A helical surface made largely of aliphatic and aromatic side chains poses a chemical problem: a binder must cover those groups closely while satisfying the polar atoms among them. Here the surface belongs to a MalT-like TPR region domain-containing protein from Merismopedia glauca, possibly a single domain of it, and the binder is a nanobody. Every structure and every effect described below comes from computation rather than measurement.

The target sequence is: MNGQCYALLMLGFIHLWQDDYPRAISYFQDTLSQAKLYRYKHHMAISLAQLSYIYSGTDRIDLAQKLAKQALAVARKTDNAFFQLHH

The starting nanobody is: QVQLQESGGGLVQAGGSLRLSCAASGQTFSIYVMGWFRQAPGKEREFVALINLSDGSTYYADSVQGRFTISRDNAETTVYLQMNSLKPEDTAVYYCAALAKDSSLPYGYKPYWGQGTQVTVSS

Co-folded model of the target and the binder:
């Protein structure tokens, strides 16, 4: 079940390595969509962070900041859920 | 910061084998994924293989699946590319690549490259 999301994430990184930002964005967006569907919070945070990284090198600084805030929010939700379980 | 150094390239006959190594140095604890790309004369750099250092999972280009194996040294941040059943079409400069944390964001990874090592497969 996790194999397609992992493959999409790795394809995103492969194109990032090659400076093929349009394809990298597309793969990270597909990763994010599938991670949301299957609730893979770790893959959600990674894909959001990579999208933020890519846009931070463009004139879309506002979008990069929005994506960074979303990445942080996903990471913090995991910490909050963990805390609740241990009370 | 991460530095990558390839070794093990050389001349080999078709059907032969060769093993490449890539040693990482610097902030190696920050490395998430390592891999290999290659570039033949007049062609774009293409993906070959990668390994996720957190769980050991691998991913291969279709052109090398079943012939090449990526692996790692458990004690050090060194990855290997075992290349078997080599063909003249595998002739290229092979580059080590890494993704390492270099960001204030959780899970923010950035690309790094080695200098490359030449592999020449004679017919």
């Amino acid at each position: 079940m996790n194999g397609q999301c992992y493959a999409l994430l790795m394809l995103g990184f492969i194109h990032l390595w090659q400076d093929d930002y349009p394809r990298a964005i597309s793969y990270f967006q597909d990763t994010l969509s599938q991670a949301k569907l299957y609730r893979y919070k770790h893959h959600m945070a990674i894909s959001l962070a990579q999208l933020s990284y890519i846009y931070s090198g463009t004139d879309r600084i506002d979008l990069a900041q929005k994506l960074a805030k979303q990445a942080l929010a996903v990471a913090r939700k995991t910490d909050n859920a963990f805390f609740q379980l241990h009370h | 910061q991460v530095q990558l150094q390839e070794s093990g390239g050389g001349l080999v006959q078709a059907g032969g084998s060769l093993r490449l190594s890539c040693a990482a140095s610097g902030q190696t604890f920050s490395i998430y994924v390592m891999g290999w790309f290659r570039q033949a004369p007049g062609k774009e750099r293409e993906f070959v293989a990668l390994i996720n250092l957190s769980d050991g999972s691998t991913y291969y280009a279709d052109s090398v699946q079943g012939r090449f194996t990526i692996s790692r040294d458990n004690a050090e941040t060194t990855v290997y590319l075992q290349m078997n059943s080599l063909k003249p079409e595998d002739t290229a400069v092979y580059y080590c690549a890494a993704l390492a944390k270099d960001s204030s964001l959780p899970y923010g990874y950035k690309p790094y490259w080695g200098q490359g090592t030449q592999v020449t497969v004679s017919s």

Numbering runs sequentially along each chain, with no antibody scheme. At the outset, the binder's Y32, V33, F37, L99, P111 and W113 gather around target F13 and W17. Its F47, L50, S57 and Y59 cover the stretch from target Y6 to I14, while CDR3 residues 105 to 110 reach helices carrying target I46, Y53 and L72. Each trial changes the current lead, initially this starting nanobody, and is compared with it.

Does predicted binding rise after G56D in CDR2? No, it stays about level. Neither glycine nor aspartate holds a steady contact with the target, so the added charge seems to have little to gain or disturb. The change is not kept.

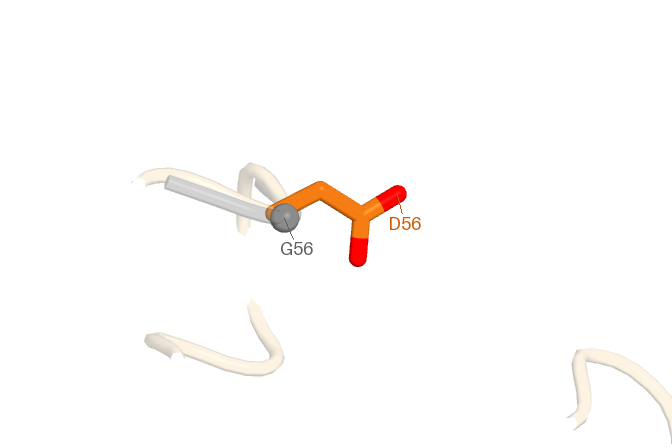
G56D is shown with no target residue near enough to draw; close-ups colour the old side chain gray, the new one orange and target residues blue. Only one of the repeated predictions is pictured each time, with dashes for its possible hydrogen bonds; only those that persist from model to model count as bonds in the text.

Is complex formation predicted to be favoured or disfavoured by Y32Q in CDR1? Disfavoured. Tyrosine rests against target F13, whereas glutamine finds no lasting partner. The binder's S57 also loses its packing on target Y6, and Y59 leaves target L11 and I14. The cost may come from both the missing ring and the loosened CDR2.

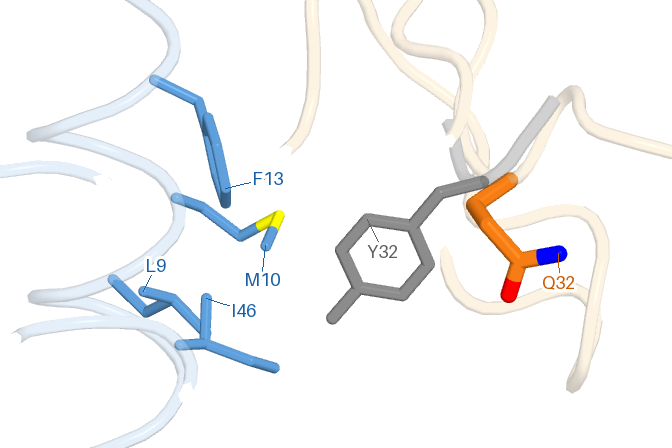
Y32Q is shown with target L9, M10, F13 and I46.

True or false: G108I in CDR3 would cost the binder some predicted binding. False; binding is roughly retained. Glycine only grazes target A49 and Q50, while isoleucine settles against target A49 and Y53, and the binder's Y109 adds packing on target Q50. However, the binder's L105 gives up target A49 and A68, so one set of contacts appears to replace another. The starting design remains the current lead.

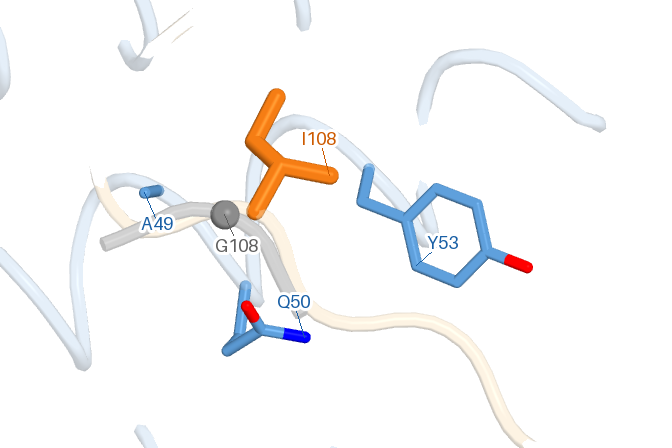
G108I is shown with target A49, Q50 and Y53.

Determine whether predicted binding rises after Y32D in CDR1 with L105D and P111Q in CDR3. No, it falls sharply, and the binder can no longer be placed reliably. The original residues cover target F13 (Y32), A49, A68 and L72 (L105), and W17 and Y53 (P111). Charged or polar replacements plausibly suit these greasy patches poorly, though no single change can be blamed.

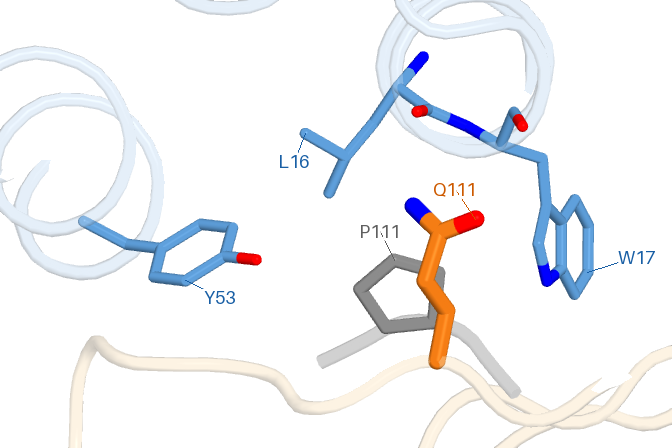
P111Q is shown with target L16, W17 and Y53, the variant laid onto the earlier design's pose.

Does Y32T favour or disfavour the modelled complex? It disfavours it. Threonine touches target F83 in place of F13, while the binder's S57 loses packing on target Y6 and P106 leaves target A75. As with glutamine, losing the ring comes with slippage elsewhere, which the new contact apparently fails to offset.

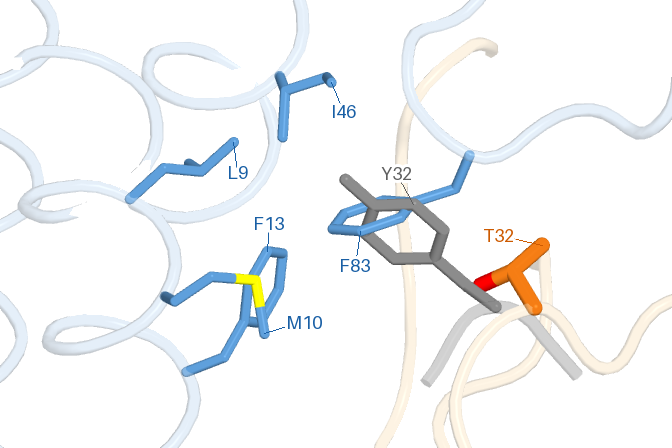
Y32T is shown with target L9, M10, F13, I46 and F83.

True or false: Y32R, Y59K and Y107F, one in each CDR, would together reduce predicted binding. False; it holds about steady. R32 lacks tyrosine's contact with target F13, and K59 keeps target I14 but not L11. F107 trades target H42 and I46 for A71, L72 and A75, retaining A45. The binder's L105 and P111 gain target Y53 and L16 respectively, while L50 and S57 release target M10 and Y6. Gains may balance losses, so Y32 is not indispensable in every setting. None of these changes is kept.

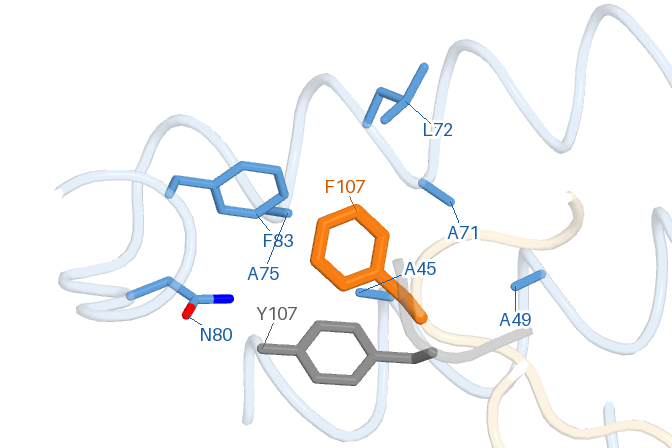
Y107F is shown with target A45, A49, A71, L72, A75, N80 and F83.

Does predicted binding rise after S57R in CDR2? Yes, it rises. Serine packs against target Y6 and hydrogen-bonds to it. Arginine preserves the packing, makes a backbone hydrogen bond to Y6, and reaches far enough to bond to the backbone of target M1. The binder's Y59 also gains target A7 and M10, and Y32 gains target I46. A long hydrogen-bond donor may help seat this edge of the interface. This variant becomes the current lead.

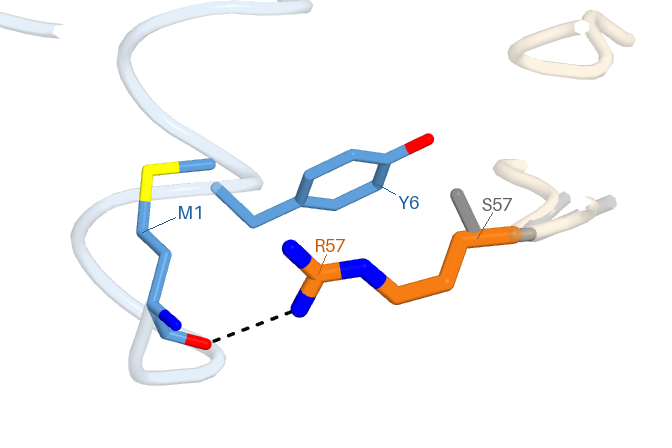
S57R is shown with target M1 and Y6.

Is the predicted complex favoured or disfavoured by L50V and R57Y in CDR2 with Y109V in CDR3? Strongly disfavoured. The shorter V50 touches target W17 in place of M10 and I14. Y57 lies against target Y6 and M10 without arginine's hydrogen bonds, although the binder's N52 now bonds to Y6. V109 keeps target F13 but loses the backbone hydrogen bond to target Q50, and the binder's L105 leaves target A68 and L72. Any of these losses could contribute.

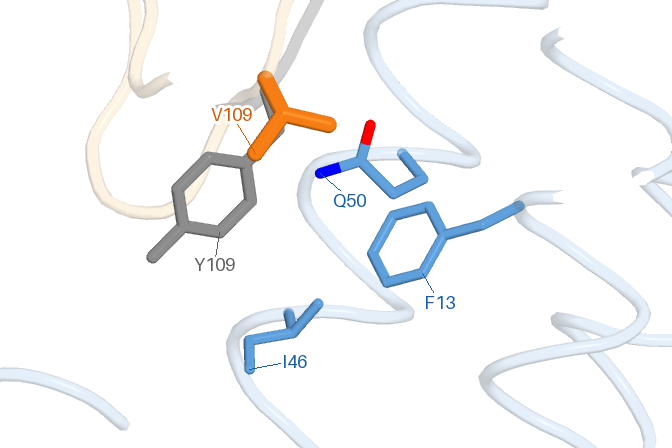
Y109V is shown with target F13, I46 and Q50.

True or false: R57P, Y59D and Y107F together would cost the binder some predicted binding. True, binding is lost. Proline still touches target Y6 but cannot donate hydrogen bonds, and D59 abandons tyrosine's patch of target A7, M10, L11 and I14. F107 keeps its packing but lacks the hydroxyl to bond to target H42. New contacts from the binder's Y32 to target M10 and N52 to target Y6 seem insufficient, and the three changes cannot be judged separately.

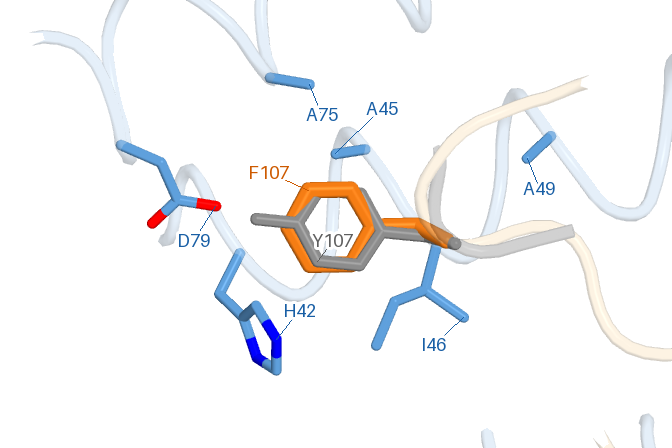
Y107F is shown with target H42, A45, I46, A49, A75 and D79.

Determine whether predicted binding rises after V33L in CDR1. No, it falls. Valine touches only target W17, and leucine extends to target M10 and F13 as well. Yet the binder's R57 loses its hydrogen bonds to target M1 and Y6, and Y32 leaves target I46. In this setting, the extra bulk may shift its neighbours at a net cost, and the change is not kept.

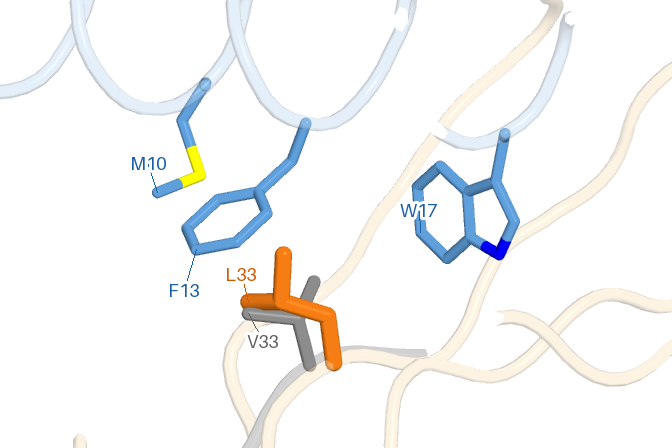
V33L is shown with target M10, F13 and W17.

Does S54D in CDR2 favour or disfavour the computed complex? Neither; formation is essentially unaffected. Serine and aspartate both lack a stable target contact, which probably explains the tolerance. The binder's Y59 loses target M10 without evident penalty, and the current lead stands.

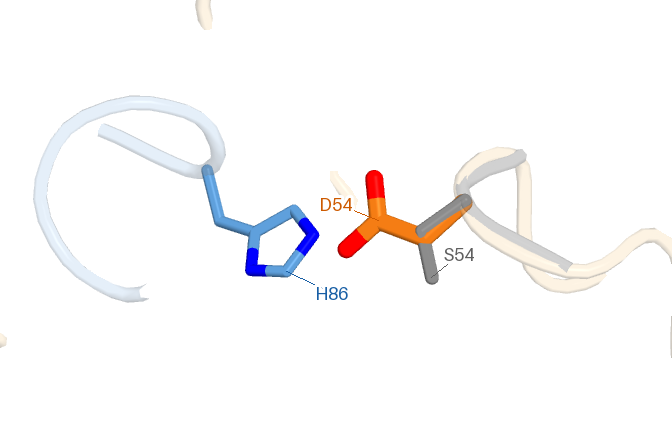
S54D is shown with target H86.

True or false: L99Y in CDR3 would weaken predicted binding. True. Leucine nestles against target F13 and W17. Tyrosine keeps both, hydrogen-bonds to their backbone and adds target L16, while the binder's Y32 and V33 gain target M10 and L50 gains target W17. However, the binder's F37 leaves target I14, Y32 leaves target I46, and R57 loses its bond to target M1. The larger ring may disturb the surrounding fit more than its own contacts repay.

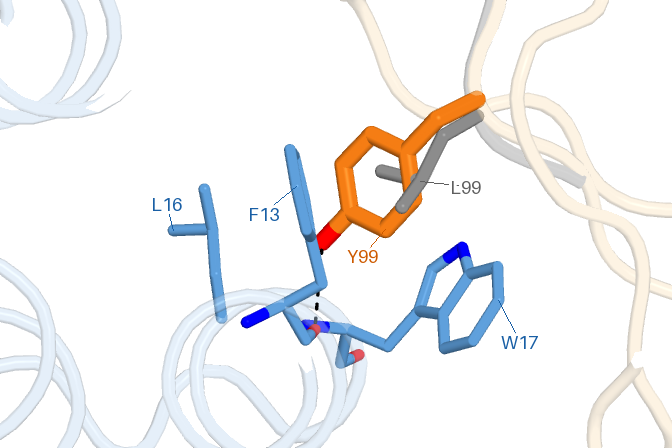
L99Y is shown with target F13, L16 and W17.

Does predicted binding rise after Y32F in CDR1 with R57L and T58Y in CDR2? No, it drops steeply. F32 keeps target F13 and swaps I46 for M10. L57 retains packing on target Y6 but none of arginine's hydrogen bonds, and Y58 loses even threonine's glancing contact with Y6. The binder's N52 engages target Y6, but Y59 leaves target L11 and I14. A loosened CDR2 is a plausible cause, without pointing to any one change.

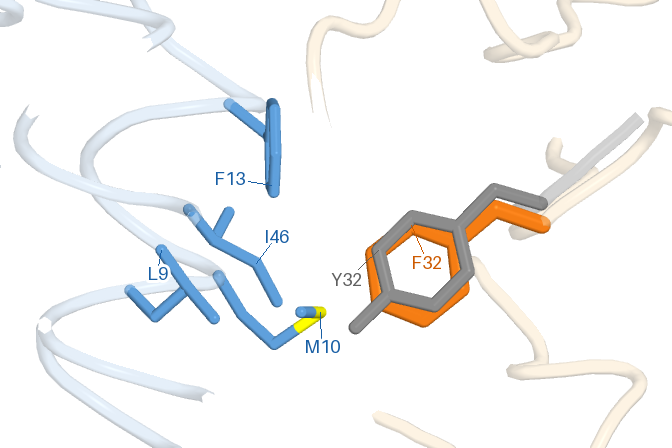
Y32F is shown with target L9, M10, F13 and I46.

Is complex formation expected to be favoured or disfavoured by K110R in CDR3? Neither, to any clear degree. Both long, positive side chains lie against target Y53, so they seem interchangeable there. The backbone hydrogen bond to target Q50 passes from the binder's Y109 to Y107, and L105 loses target L72. The current lead keeps its lysine.

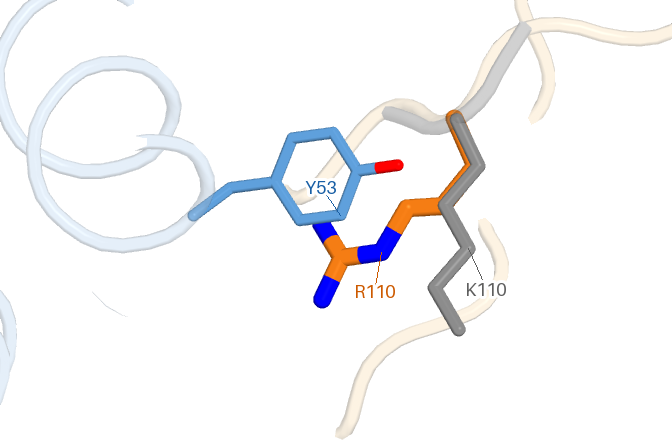
K110R is shown with target Y53.

True or false: G108A, Y109I and P111I in CDR3 would together cost predicted binding. True, and heavily, with no trustworthy bound arrangement remaining. Before the changes, G108 skims target A49 and Q50, Y109 packs on target F13 and bonds through its backbone to Q50, and P111 sits on target W17 and Y53. All three replacements are nonpolar, so greasiness alone appears insufficient. Loop shape may matter, though there are no reliable new contacts to confirm it.

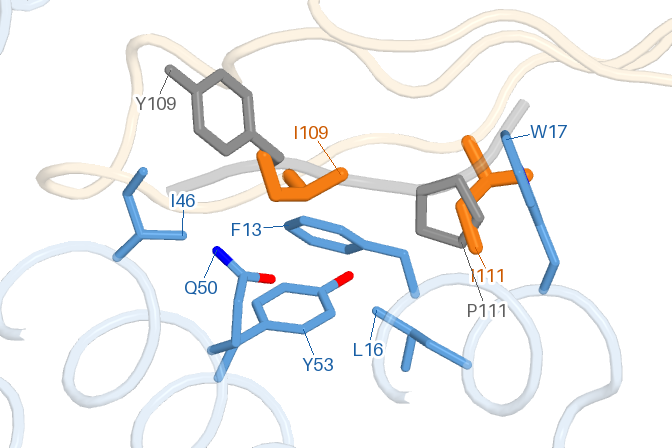
Y109I and P111I are shown with target F13, L16, W17, I46, Q50 and Y53.

Determine whether predicted binding rises after Y107K in CDR3. No, it falls a long way. Tyrosine hydrogen-bonds to target H42 and packs against it and target A45, I46 and A75. With lysine, the binder sits differently, placing K107 by target L16, W17 and Y53 with a backbone hydrogen bond to target Q50. The original, largely nonpolar pocket probably needs a ring, consistent with phenylalanine also packing there.

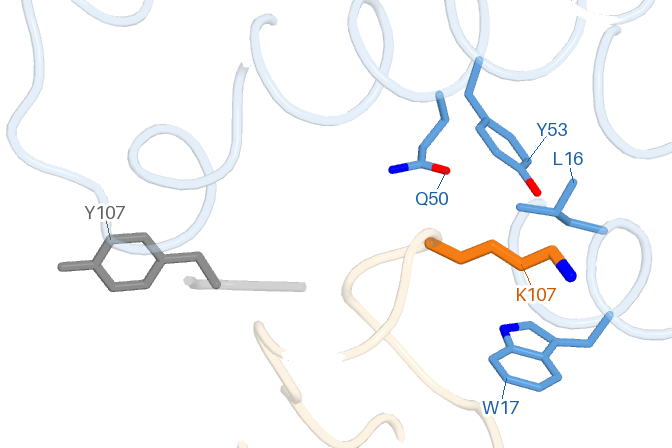
Y107K is shown with target L16, W17, Q50 and Y53, the old binder laid onto the new pose.

Does F29S in CDR1 favour or disfavour the predicted complex? Neither; it is about the same. Neither residue engages the target consistently, so removing this ring seems to cost the interface little, even though the binder's Y59 loses target M10. The change is not kept.

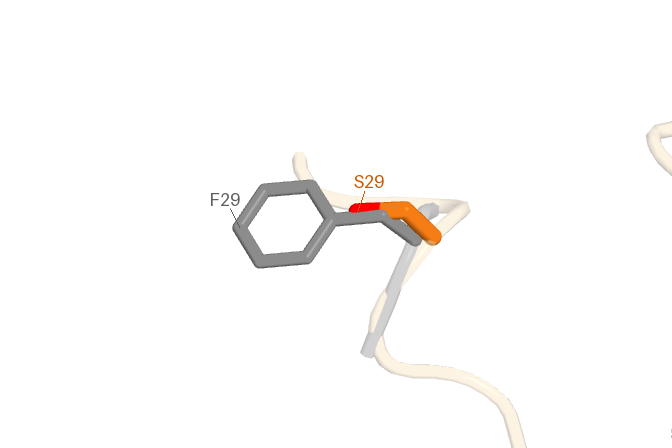
F29S is shown with no target residue near enough to draw.

True or false: L99F, Y107E and Y109K in CDR3 would together lower predicted binding. True, by a wide margin, and the binder's position becomes uncertain. L99 had covered target F13 and W17, Y107 the pocket by target H42 and I46, and Y109 target F13. Two rings give way to charges while a central residue grows. Harm at 107 would agree with Y107K, but the individual shares are unknown.

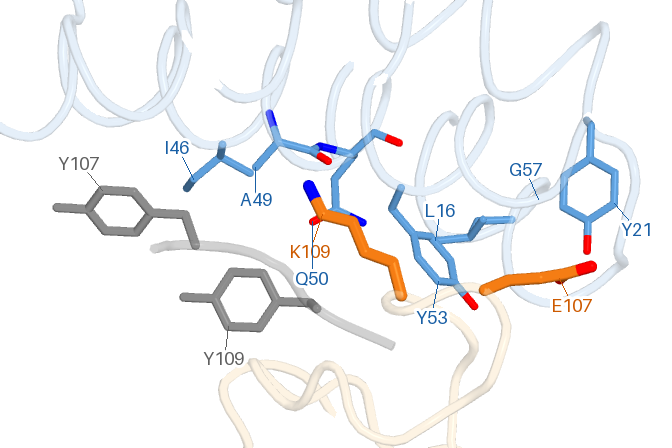
Y107E and Y109K are shown with target L16, Y21, I46, A49, Q50, Y53 and G57, the variant laid onto the earlier design's pose.

Does predicted binding rise after V33L in CDR1 with D102I and K110R in CDR3? Yes, it rises. L33 again extends from target W17 to M10 and F13. I102 packs on target Y53, where aspartate had no regular contact, and R110 keeps lysine's contact with that ring. The binder's Y32 loses target I46, and L105 loses target L72. Since V33L alone hurts and K110R alone is neutral, D102I is a tempting explanation, but it is never tried alone and the changes may depend on each other. All three are kept.

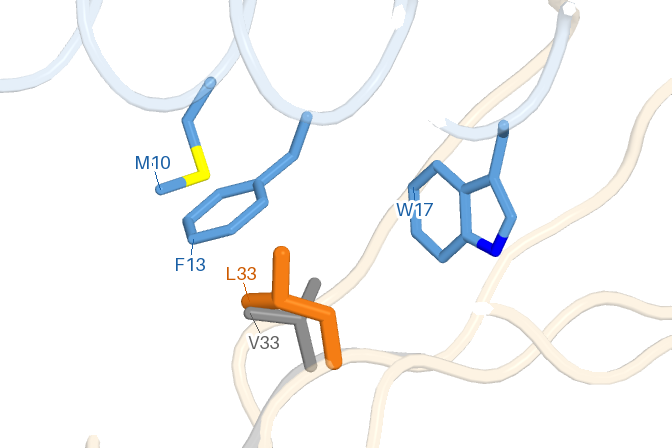
V33L is shown with target M10, F13 and W17.

This variant, carrying V33L, S57R, D102I and K110R, is the best overall. Its modelled interface is confident, and its predicted binding is far better than the starting nanobody's.

The final sequence is: QVQLQESGGGLVQAGGSLRLSCAASGQTFSIYLMGWFRQAPGKEREFVALINLSDGRTYYADSVQGRFTISRDNAETTVYLQMNSLKPEDTAVYYCAALAKISSLPYGYRPYWGQGTQVTVSS

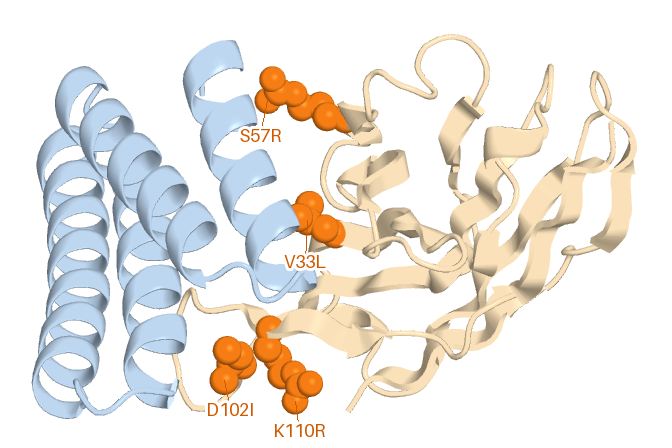
The whole final complex is shown with the target pale blue, the binder pale orange and side chains that differ from the start as orange spheres.

The predictions favour a close nonpolar cover over target F13, I14 and W17, supplied by the binder's Y32, L33, F37, F47, L50, L99, P111 and W113. Tyrosine at 32 does better than glutamine or threonine, and leucine at 99 better than tyrosine. Leucine at 33 appears in an improvement only alongside other changes. In CDR3, the predictions favour an aromatic ring at 107 by target A45 and I46, with Y109 and L105 retained and I102 and either lysine or arginine at 110 against target Y53.

At the CDR2 edge, they favour Y59 over target L11 and I14, and arginine at 57 beside target Y6. Arginine's hydrogen bonds are absent from the final model, where the binder's N52 bonds to Y6, so those particular bonds may be dispensable. Backbone hydrogen bonds from the binder's R45, A98 and Y109 to target Q18, W17 and Q50 complete the interface, while the changes tried at binder positions 29, 54 and 56 matter little. The predictions argue against lysine at 107, against replacing several CDR3 packing residues at once, and against bulk that wins local contacts while unseating its neighbours.